# Shaping a minibinder for a Tudor domain-containing protein

The starting design is an 89-residue, three-helix minibinder that lays its first two helices across the strands and loops of its target, a Tudor domain-containing protein from Alphaproteobacteria.

Target: MKNYRSILIAAGMLAISGGAAGAQTVGDWVLGNYKGAGYWFPGVAEKVQGGKVTIRYDDGDRETVSVDDVRPYNWTIGMKVECNYKNAGDWYGGTITSLGGEKIGIAYDDGDKEVTKTGRCRSR

Starting design: WEGFSEEELFELMLFHRNNLRQLRNQLEVNVDKGYDPEELFEEFLKFFEDDLRDLIEDEESEEEFQFFLRQMREALYREFERFLEEYSQ

This is the structural model for those sequences.
């Protein structure tokens, strides 16, 4: 039987020491250069082996890429991103106004606003 | 409570770890830019709770959702307090 208290304490201790690490660890949130196209999409490092990372992207896609195509997840309020407004298929530039987990608030460059999912957004 | 497998508990631990890191990064980056740390924290919590509810399956898990929300909120509050203490030095 698992001790929930010990599990939560361990996670808290890791977060205290965390911060600036660039190395990919299984379970870390990352940004991946999806299909090498120069746009960076959020996901989870599902497997790390042999200089490769298998990313499970927030939108559900999966890809195994070189570590050179992986960055630590660093999105914060104030950063510029492009998001698929109302999930309609087109990408529009905007600024992150709120963020927690995979929930993200965007103020678009044209004045529109949206609360959406990180899987509908990408950065450069 | 026996509702979760080892794998599910591990996934929740990773989710929690990543959210603690996300909170710390938001504070570290944006308080220096003049954002109010309490406003940043409260907005983060609102979005986090929404995301946690999506992560924990089905309506029969309301008791489980409240248990994890309470535990994770406690840890997030401690992280916020640690940030404020460090920042004031």
């Amino acid at each position: 039987m698992k001790n929930y208290r010990s599990i939560l304490i361990a996670a808290g201790m890791l977060a205290i020491s965390g911060g600036a690490a660039g190395a990919q660890t299984v379970g870390d949130w990352v940004l991946g250069n999806y299909k090498g196209a120069g746009y960076w999409f959020p996901g989870v490092a599902e497997k790390v082996q042999g200089g490769k990372v298998t990313i499970r992207y927030d939108d559900g896609d999966r890809e195994t890429v070189s570590v050179d195509d992986v960055r630590p997840y660093n999105w914060t309020i104030g950063m510029k991103v492009e998001c698929n407004y109302k999930n309609a298929g087109d990408w529009y530039g905007g600024t992150i106004t709120s963020l927690g987990g995979e929930k993200i608030g965007i103020a678009y460059d044209d004045g529109d606003k949206e609360v959406t999912k990180t899987g509908r957004c990408r950065s450069r | 409570w026996e509702g979760f497998s080892e794998e599910e508990l591990f996934e929740l631990m990773l989710f929690h770890r990543n959210n603690l890191r996300q909170l710390r990064n938001q504070l570290e980056v944006n308080v220096d830019k003049g954002y109010d740390p309490e406003e940043l924290f409260e907005e983060f919590l609102k979005f986090f709770e929404d995301d946690l509810r999506d992560l924990i399956e089905d309506e029969e898990s309301e008791e489980e959702f409240q248990f994890f929300l309470r535990q994770m909120r406690e840890a997030l509050y401690r992280e916020f307090e640690r940030f404020l203490e460090e920042y004031s030095q």

In binder helix 1, N18, N19, Q22 and Q26 hydrogen-bond to the target's backbone, while R17 and R21 form salt bridges with target D28. From helix 2, F47 lies over target residues including L99, G100 and V115. All structures here are models, and their binding effects are predictions, not measurements. Each variant is made from the best design so far, called the template.

## Variant 1

Q: Binder Q26 touches target T76 and I77 and hydrogen-bonds to the I77 backbone. What does Q to N at position 26 do?

A: It is predicted to strengthen binding and enters the template. N26 keeps those contacts as the binder shifts, so the shorter amide may allow better seating.

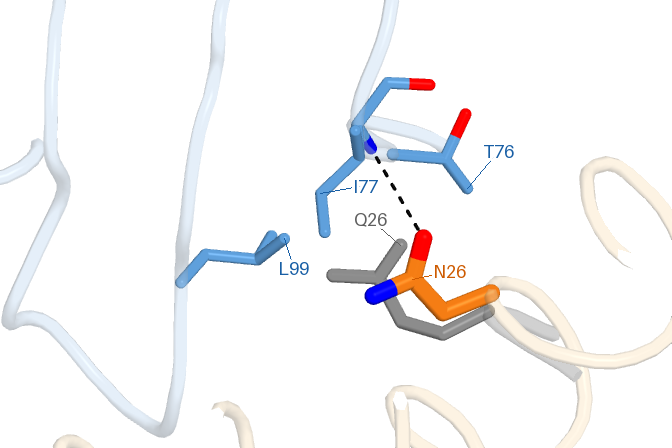
Q to N at position 26, with the old side chain gray, the new one orange, and target T76, I77 and L99 blue. Throughout, dashed lines are the polar contacts of just the one model drawn; only those that persist from model to model count as bonds in the text.

## Variant 2

Q: Binder N25 only grazes target Y73 and T76. What follows from N to R at position 25?

A: Predicted binding weakens, and the template stands. R25 hydrogen-bonds to the backbone of target Y73 and lies against Y73, N74 and T76, added contacts that do not explain the loss.

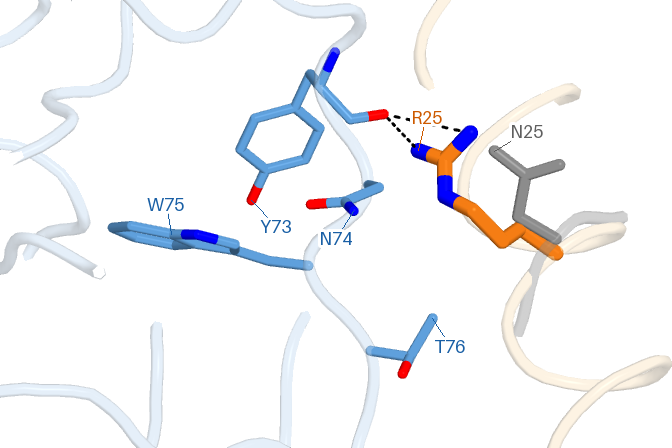
N to R at position 25, beside target Y73, N74, W75 and T76.

## Variant 3

Q: Binder N30 rests on target I77 and hydrogen-bonds to its backbone. How does N to Q at position 30 fare?

A: It is predicted to weaken binding greatly. Q30 keeps both contacts and adds a hydrogen bond to target T76, so the cause is unclear; the longer side chain may fit awkwardly.

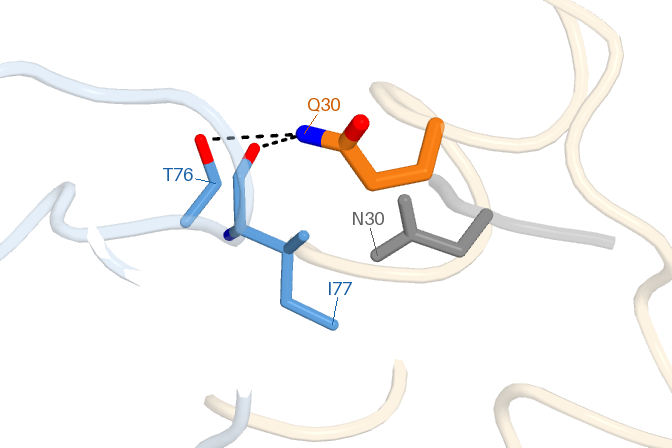
N to Q at position 30, near target T76 and I77.

## Variant 4

Q: Binder N25 skims target Y73 and T76, while Y87, in binder helix 3, has no lasting target contact. What about N to R at position 25 with Y to R at position 87?

A: The pair is predicted to weaken binding. R25 meets target N74 and T76, and R87 stays off the interface. The binder shifts and its L9 leaves target I7, which may contribute.

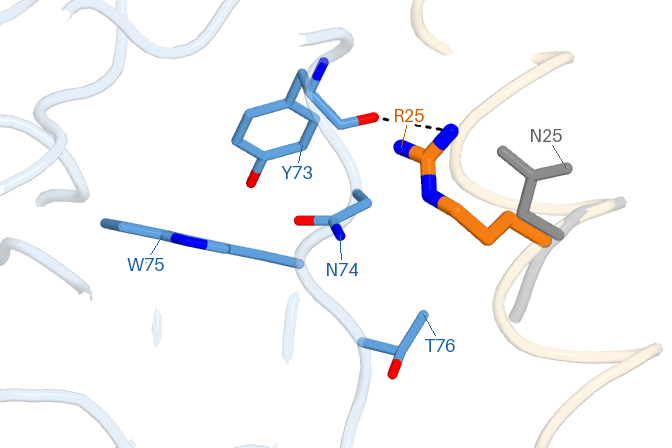
N to R at position 25 near target Y73 to T76, with the old binder overlaid on the new pose.

## Variant 5

Q: Binder L14 touches target G27. Binder N18 contacts target D28 and W29 and hydrogen-bonds to the G27 and W29 backbone. What happens with L to E at position 14 and N to D at position 18?

A: Predicted binding weakens sharply, and the binder cannot be placed reliably. Two new acids near target D28 probably meet repulsion, and aspartate lacks asparagine's hydrogen-bond donor.

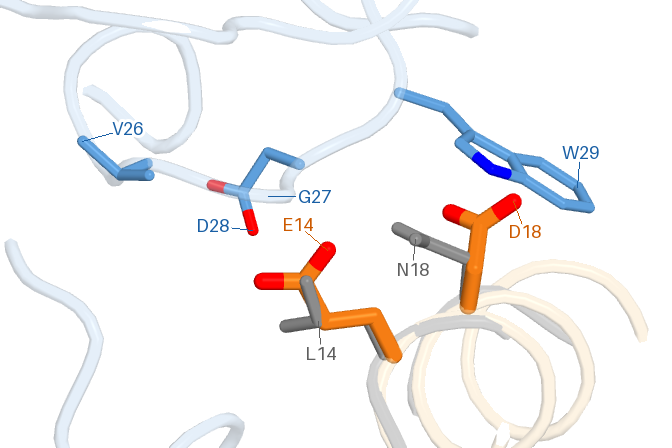
L to E at position 14 and N to D at position 18, overlaid on the earlier pose near target V26 to W29.

## Variant 6

Q: Binder L40, in helix 2, brushes target I77, and binder F68, in helix 3, touches target Y4. What comes of L to R at position 40 with F to Q at position 68?

A: Together they are predicted to weaken binding greatly. No dependable arrangement emerges. Losing two hydrophobic side chains might disturb the binder's own packing as well as the interface.

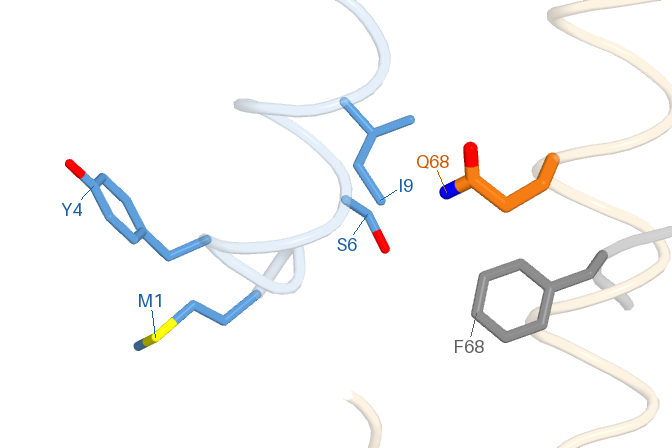
F to Q at position 68, with target M1, Y4, S6 and I9.

## Variant 7

Q: Binder F15 scarcely reaches target W29, and binder N25 grazes target Y73 and T76. What about F to Y at position 15 with N to R at position 25?

A: The pair is predicted to strengthen binding, and both changes join N26 in the template. In a shifted pose, Y15 lies against target W29 and G101, while R25 contacts target Y73, N74 and T76 and hydrogen-bonds to the Y73 backbone. Since R25 alone was unfavorable, the tyrosine's fuller contact plausibly matters.

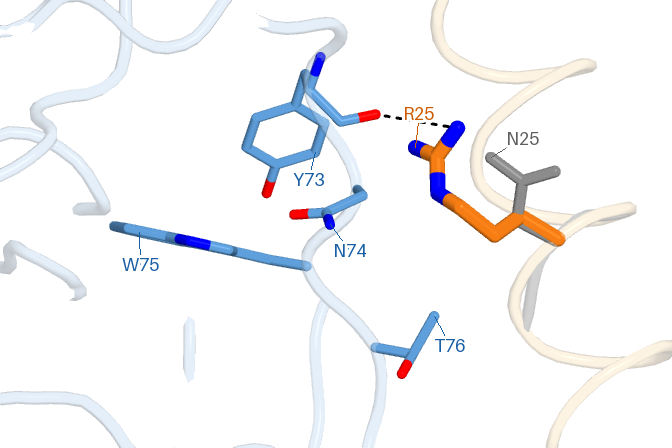
N to R at position 25 beside target Y73 to T76, with the old binder superimposed on the new pose.

## Variant 8

Q: Binder N30 still touches target I77 and bonds to its backbone. What does N to Q at position 30 do in this template?

A: The change is predicted to weaken binding. Q30 keeps both contacts, but binder N26 trades packing against target I77 for T76, suggesting that the extra length unsettles a neighbor.

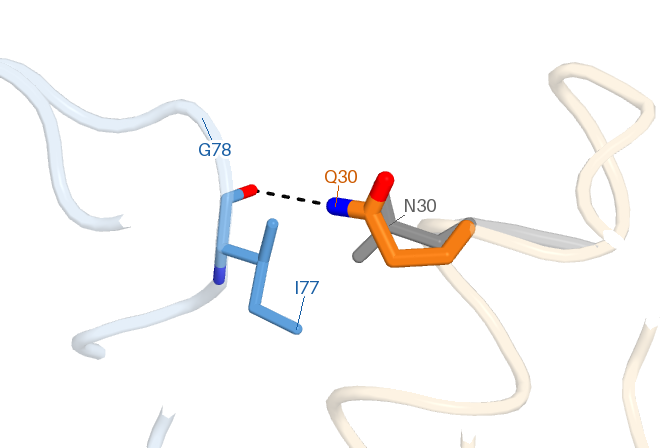
N to Q at position 30 near target I77 and G78, with the old binder overlaid on the new pose.

## Variant 9

Q: Binder Y87 and S88 end helix 3 without persistent target contacts. What follows from Y to R at position 87 and S to N at position 88?

A: Predicted binding is about the same, so the template stays. Neither new residue engages the target, which probably explains the tolerance.

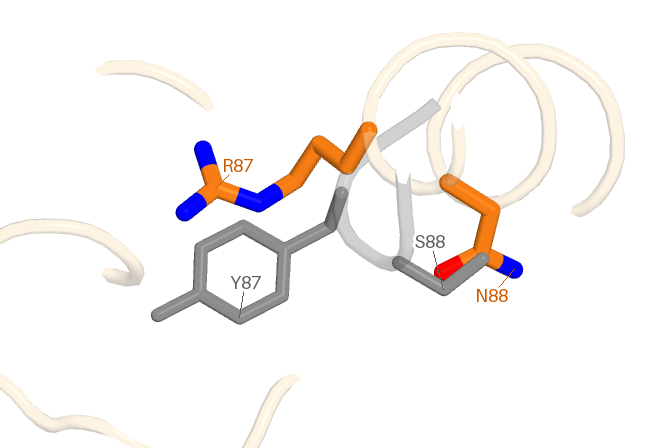
Y to R at position 87 and S to N at position 88, with no target residue close enough to draw.

## Variant 10

Q: Binder H16 has no stable target contact in this template, while binder N30 holds target I77. How does H to N at position 16 fare with N to Q at position 30?

A: Weaker binding is predicted. N16 stays free and Q30 keeps its hold, but binder N26 and Y35 lose packing against target I77, and binder Y15 leaves target G101. Earlier variants make Q30 the likelier cause.

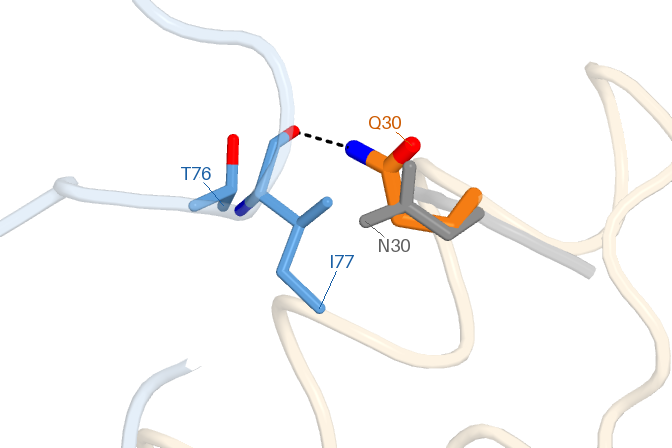
N to Q at position 30, beside target T76 and I77.

## Variant 11

Q: Binder N18 bonds to the backbone of target G27 and W29. Binder D51, in helix 2, lies along target G101 to K103 and bonds to the E102 backbone. What about N to D at position 18 with D to R at position 51?

A: They are predicted to weaken binding severely, leaving no trustworthy pose. D18 loses a donor near acidic target D28, and R51 may be too bulky for the target's loop; either could be responsible.

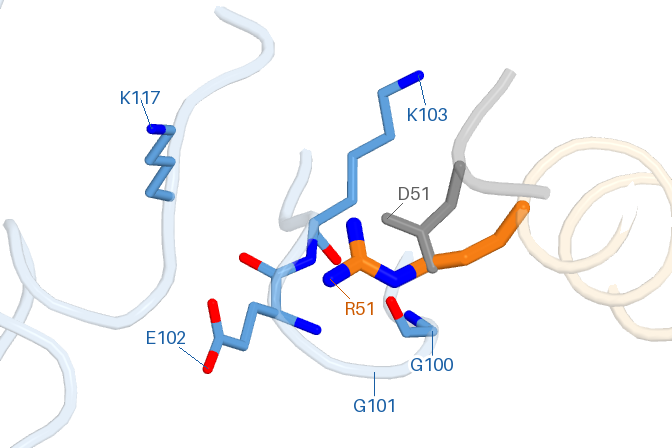
D to R at position 51, with target G100 to K103 and K117.

## Variant 12

Q: Binder E57 sits in a loop with no regular target contact. What does E to D at position 57 do?

A: Predicted binding hardly moves, and the change is not kept. D57 also stays clear of the target, so shortening this acid probably matters little.

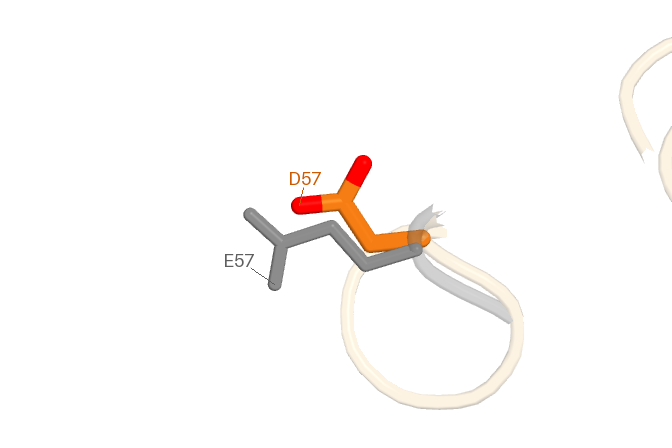
E to D at position 57, with the old binder overlaid on the new pose and no target residue within drawing range.

## Variant 13

Q: Binder F4, in the opening loop, leans on target Y4. What comes of F to Y at position 4?

A: Binding is predicted to stay much the same, and the template remains. The binder's new tyrosine has no consistent target contact, suggesting that this aromatic pairing is dispensable.

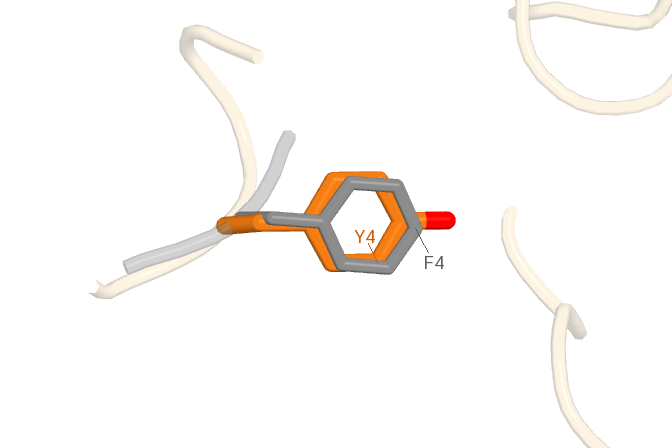
F to Y at position 4, with the old binder overlaid on the new pose and no target residue near enough to show.

## Variant 14

Q: Binder V29 rests on target T76, and binder F48 skims target G100 and G101. What happens with V to S at position 29 and F to M at position 48?

A: The combination is predicted to weaken binding. S29 still meets target T76 and M48 brushes target G100, but binder Y15 and D51 lose packing against target G101 and K103, respectively. Less hydrophobic bulk may loosen the fit.

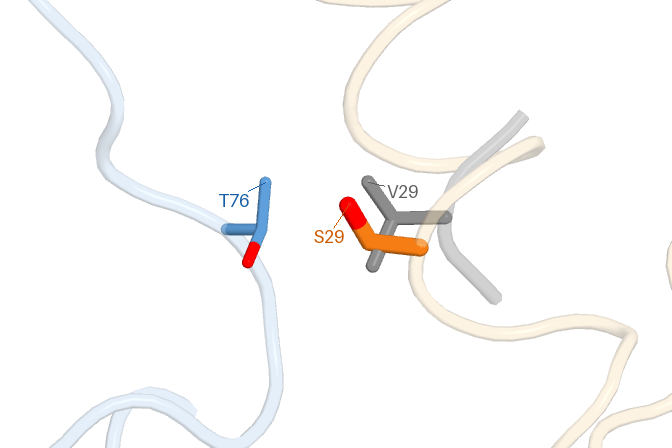
V to S at position 29, next to target T76.

## Variant 15

Q: Binder R25 touches target Y73, N74 and T76 and bonds to the Y73 backbone. What does R to N at position 25 do?

A: Predicted binding is essentially unchanged, and the template keeps R25. N25 only grazes target N74 and T76, so the arginine's contacts seem to add little. This points to Y15 as the main source of the gain in variant 7.

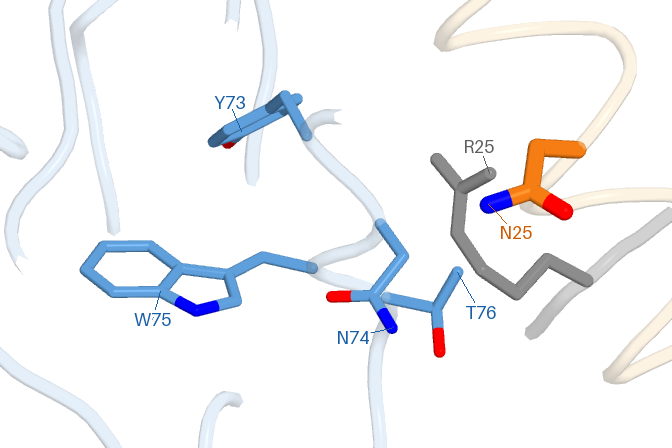
R to N at position 25, with target Y73, N74, W75 and T76.

## Variant 16

Q: Binder E11 touches I7 in the target's helix, and binder R25 contacts target Y73, N74 and T76. What about E to M at position 11 with R to T at position 25?

A: This is predicted to weaken binding. M11 moves to target A11, T25 just reaches target T76, and binder Y15 loses target G101. Because arginine was dispensable, M11 or threonine's poor fit in a helix may be the cause.

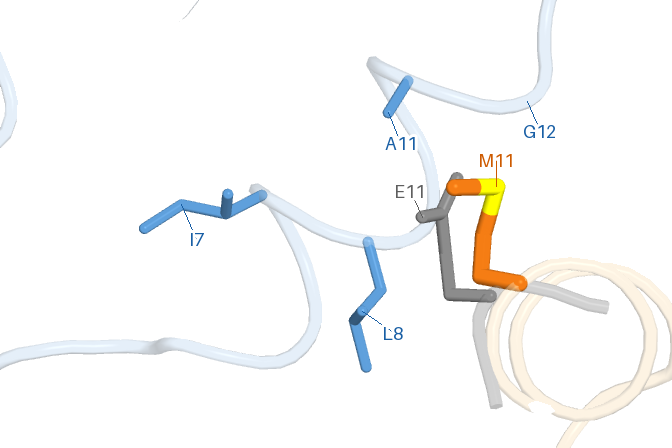
E to M at position 11, near target I7, L8, A11 and G12.

## Variant 17

Q: Binder R25 lies against target Y73, N74 and T76, and binder D54 forms salt bridges with target K103 and K117. How do R to I at position 25 and D to Y at position 54 fare?

A: Much weaker binding is predicted. The binder shifts, with I25 touching target T76 and Y54 touching target K117. Losing the salt bridges is a likely cause, though the changes are not tested separately.

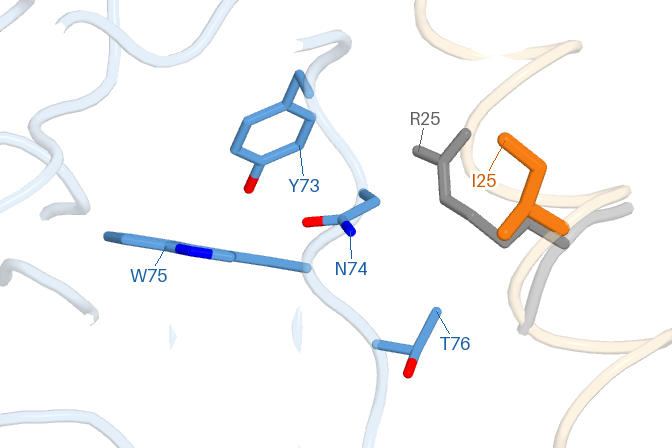
R to I at position 25, beside target Y73, N74, W75 and T76.

## Variant 18

Q: Binder L40 brushes target I77, while binder D51 lines target G101 to K103 and bonds to the E102 backbone. What follows from L to Q at position 40 and D to N at position 51?

A: They are predicted to weaken binding greatly. In a shifted pose, Q40 still grazes target I77, and N51 keeps the backbone bond but loses target K103. The missing charge near that lysine, or poorer packing around position 40, may be responsible.

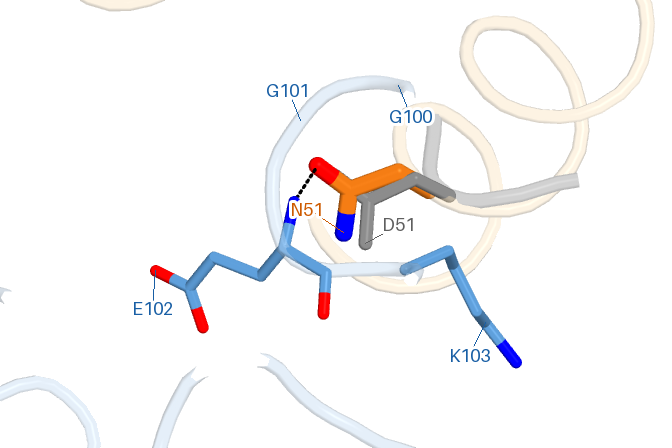
D to N at position 51 near target G100 to K103, with the old binder overlaid on the new pose.

## The final design and what the target favors

The best design is variant 7, which is predicted to bind far more strongly than the start. It carries F to Y at position 15, N to R at position 25 and Q to N at position 26.

Final design: WEGFSEEELFELMLYHRNNLRQLRRNLEVNVDKGYDPEELFEEFLKFFEDDLRDLIEDEESEEEFQFFLRQMREALYREFERFLEEYSQ

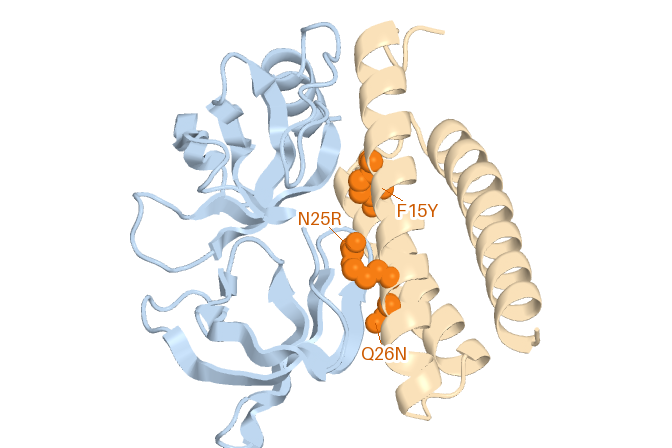
The final complex, with the target pale blue, the binder pale orange and side chains that differ from the start as orange spheres.

The predictions favor a first helix whose amides bond to the target's backbone: binder N18 at target G27 and W29, binder N19 and Q22 at target G101, and binder N26 and N30 at target I77. Asparagine is preferred to glutamine at 26 and 30. Tyrosine appears to suit position 15, against target W29 and G101, and with it present, position 25 accepts arginine or asparagine.

On helix 2, the models favor acidic D51 and D54 beside the target's lysines. Binder F47 covers the target's strands, and binder R17 and R21 pair with target D28, though these positions are never varied. The changes tried at binder positions 4, 57, 87 and 88 appear neutral.

The predictions argue against acids near target D28, against removing the acids at 51 and 54, and against polar replacements for binder V29, L40 and F68, although each of these warnings rests on paired changes.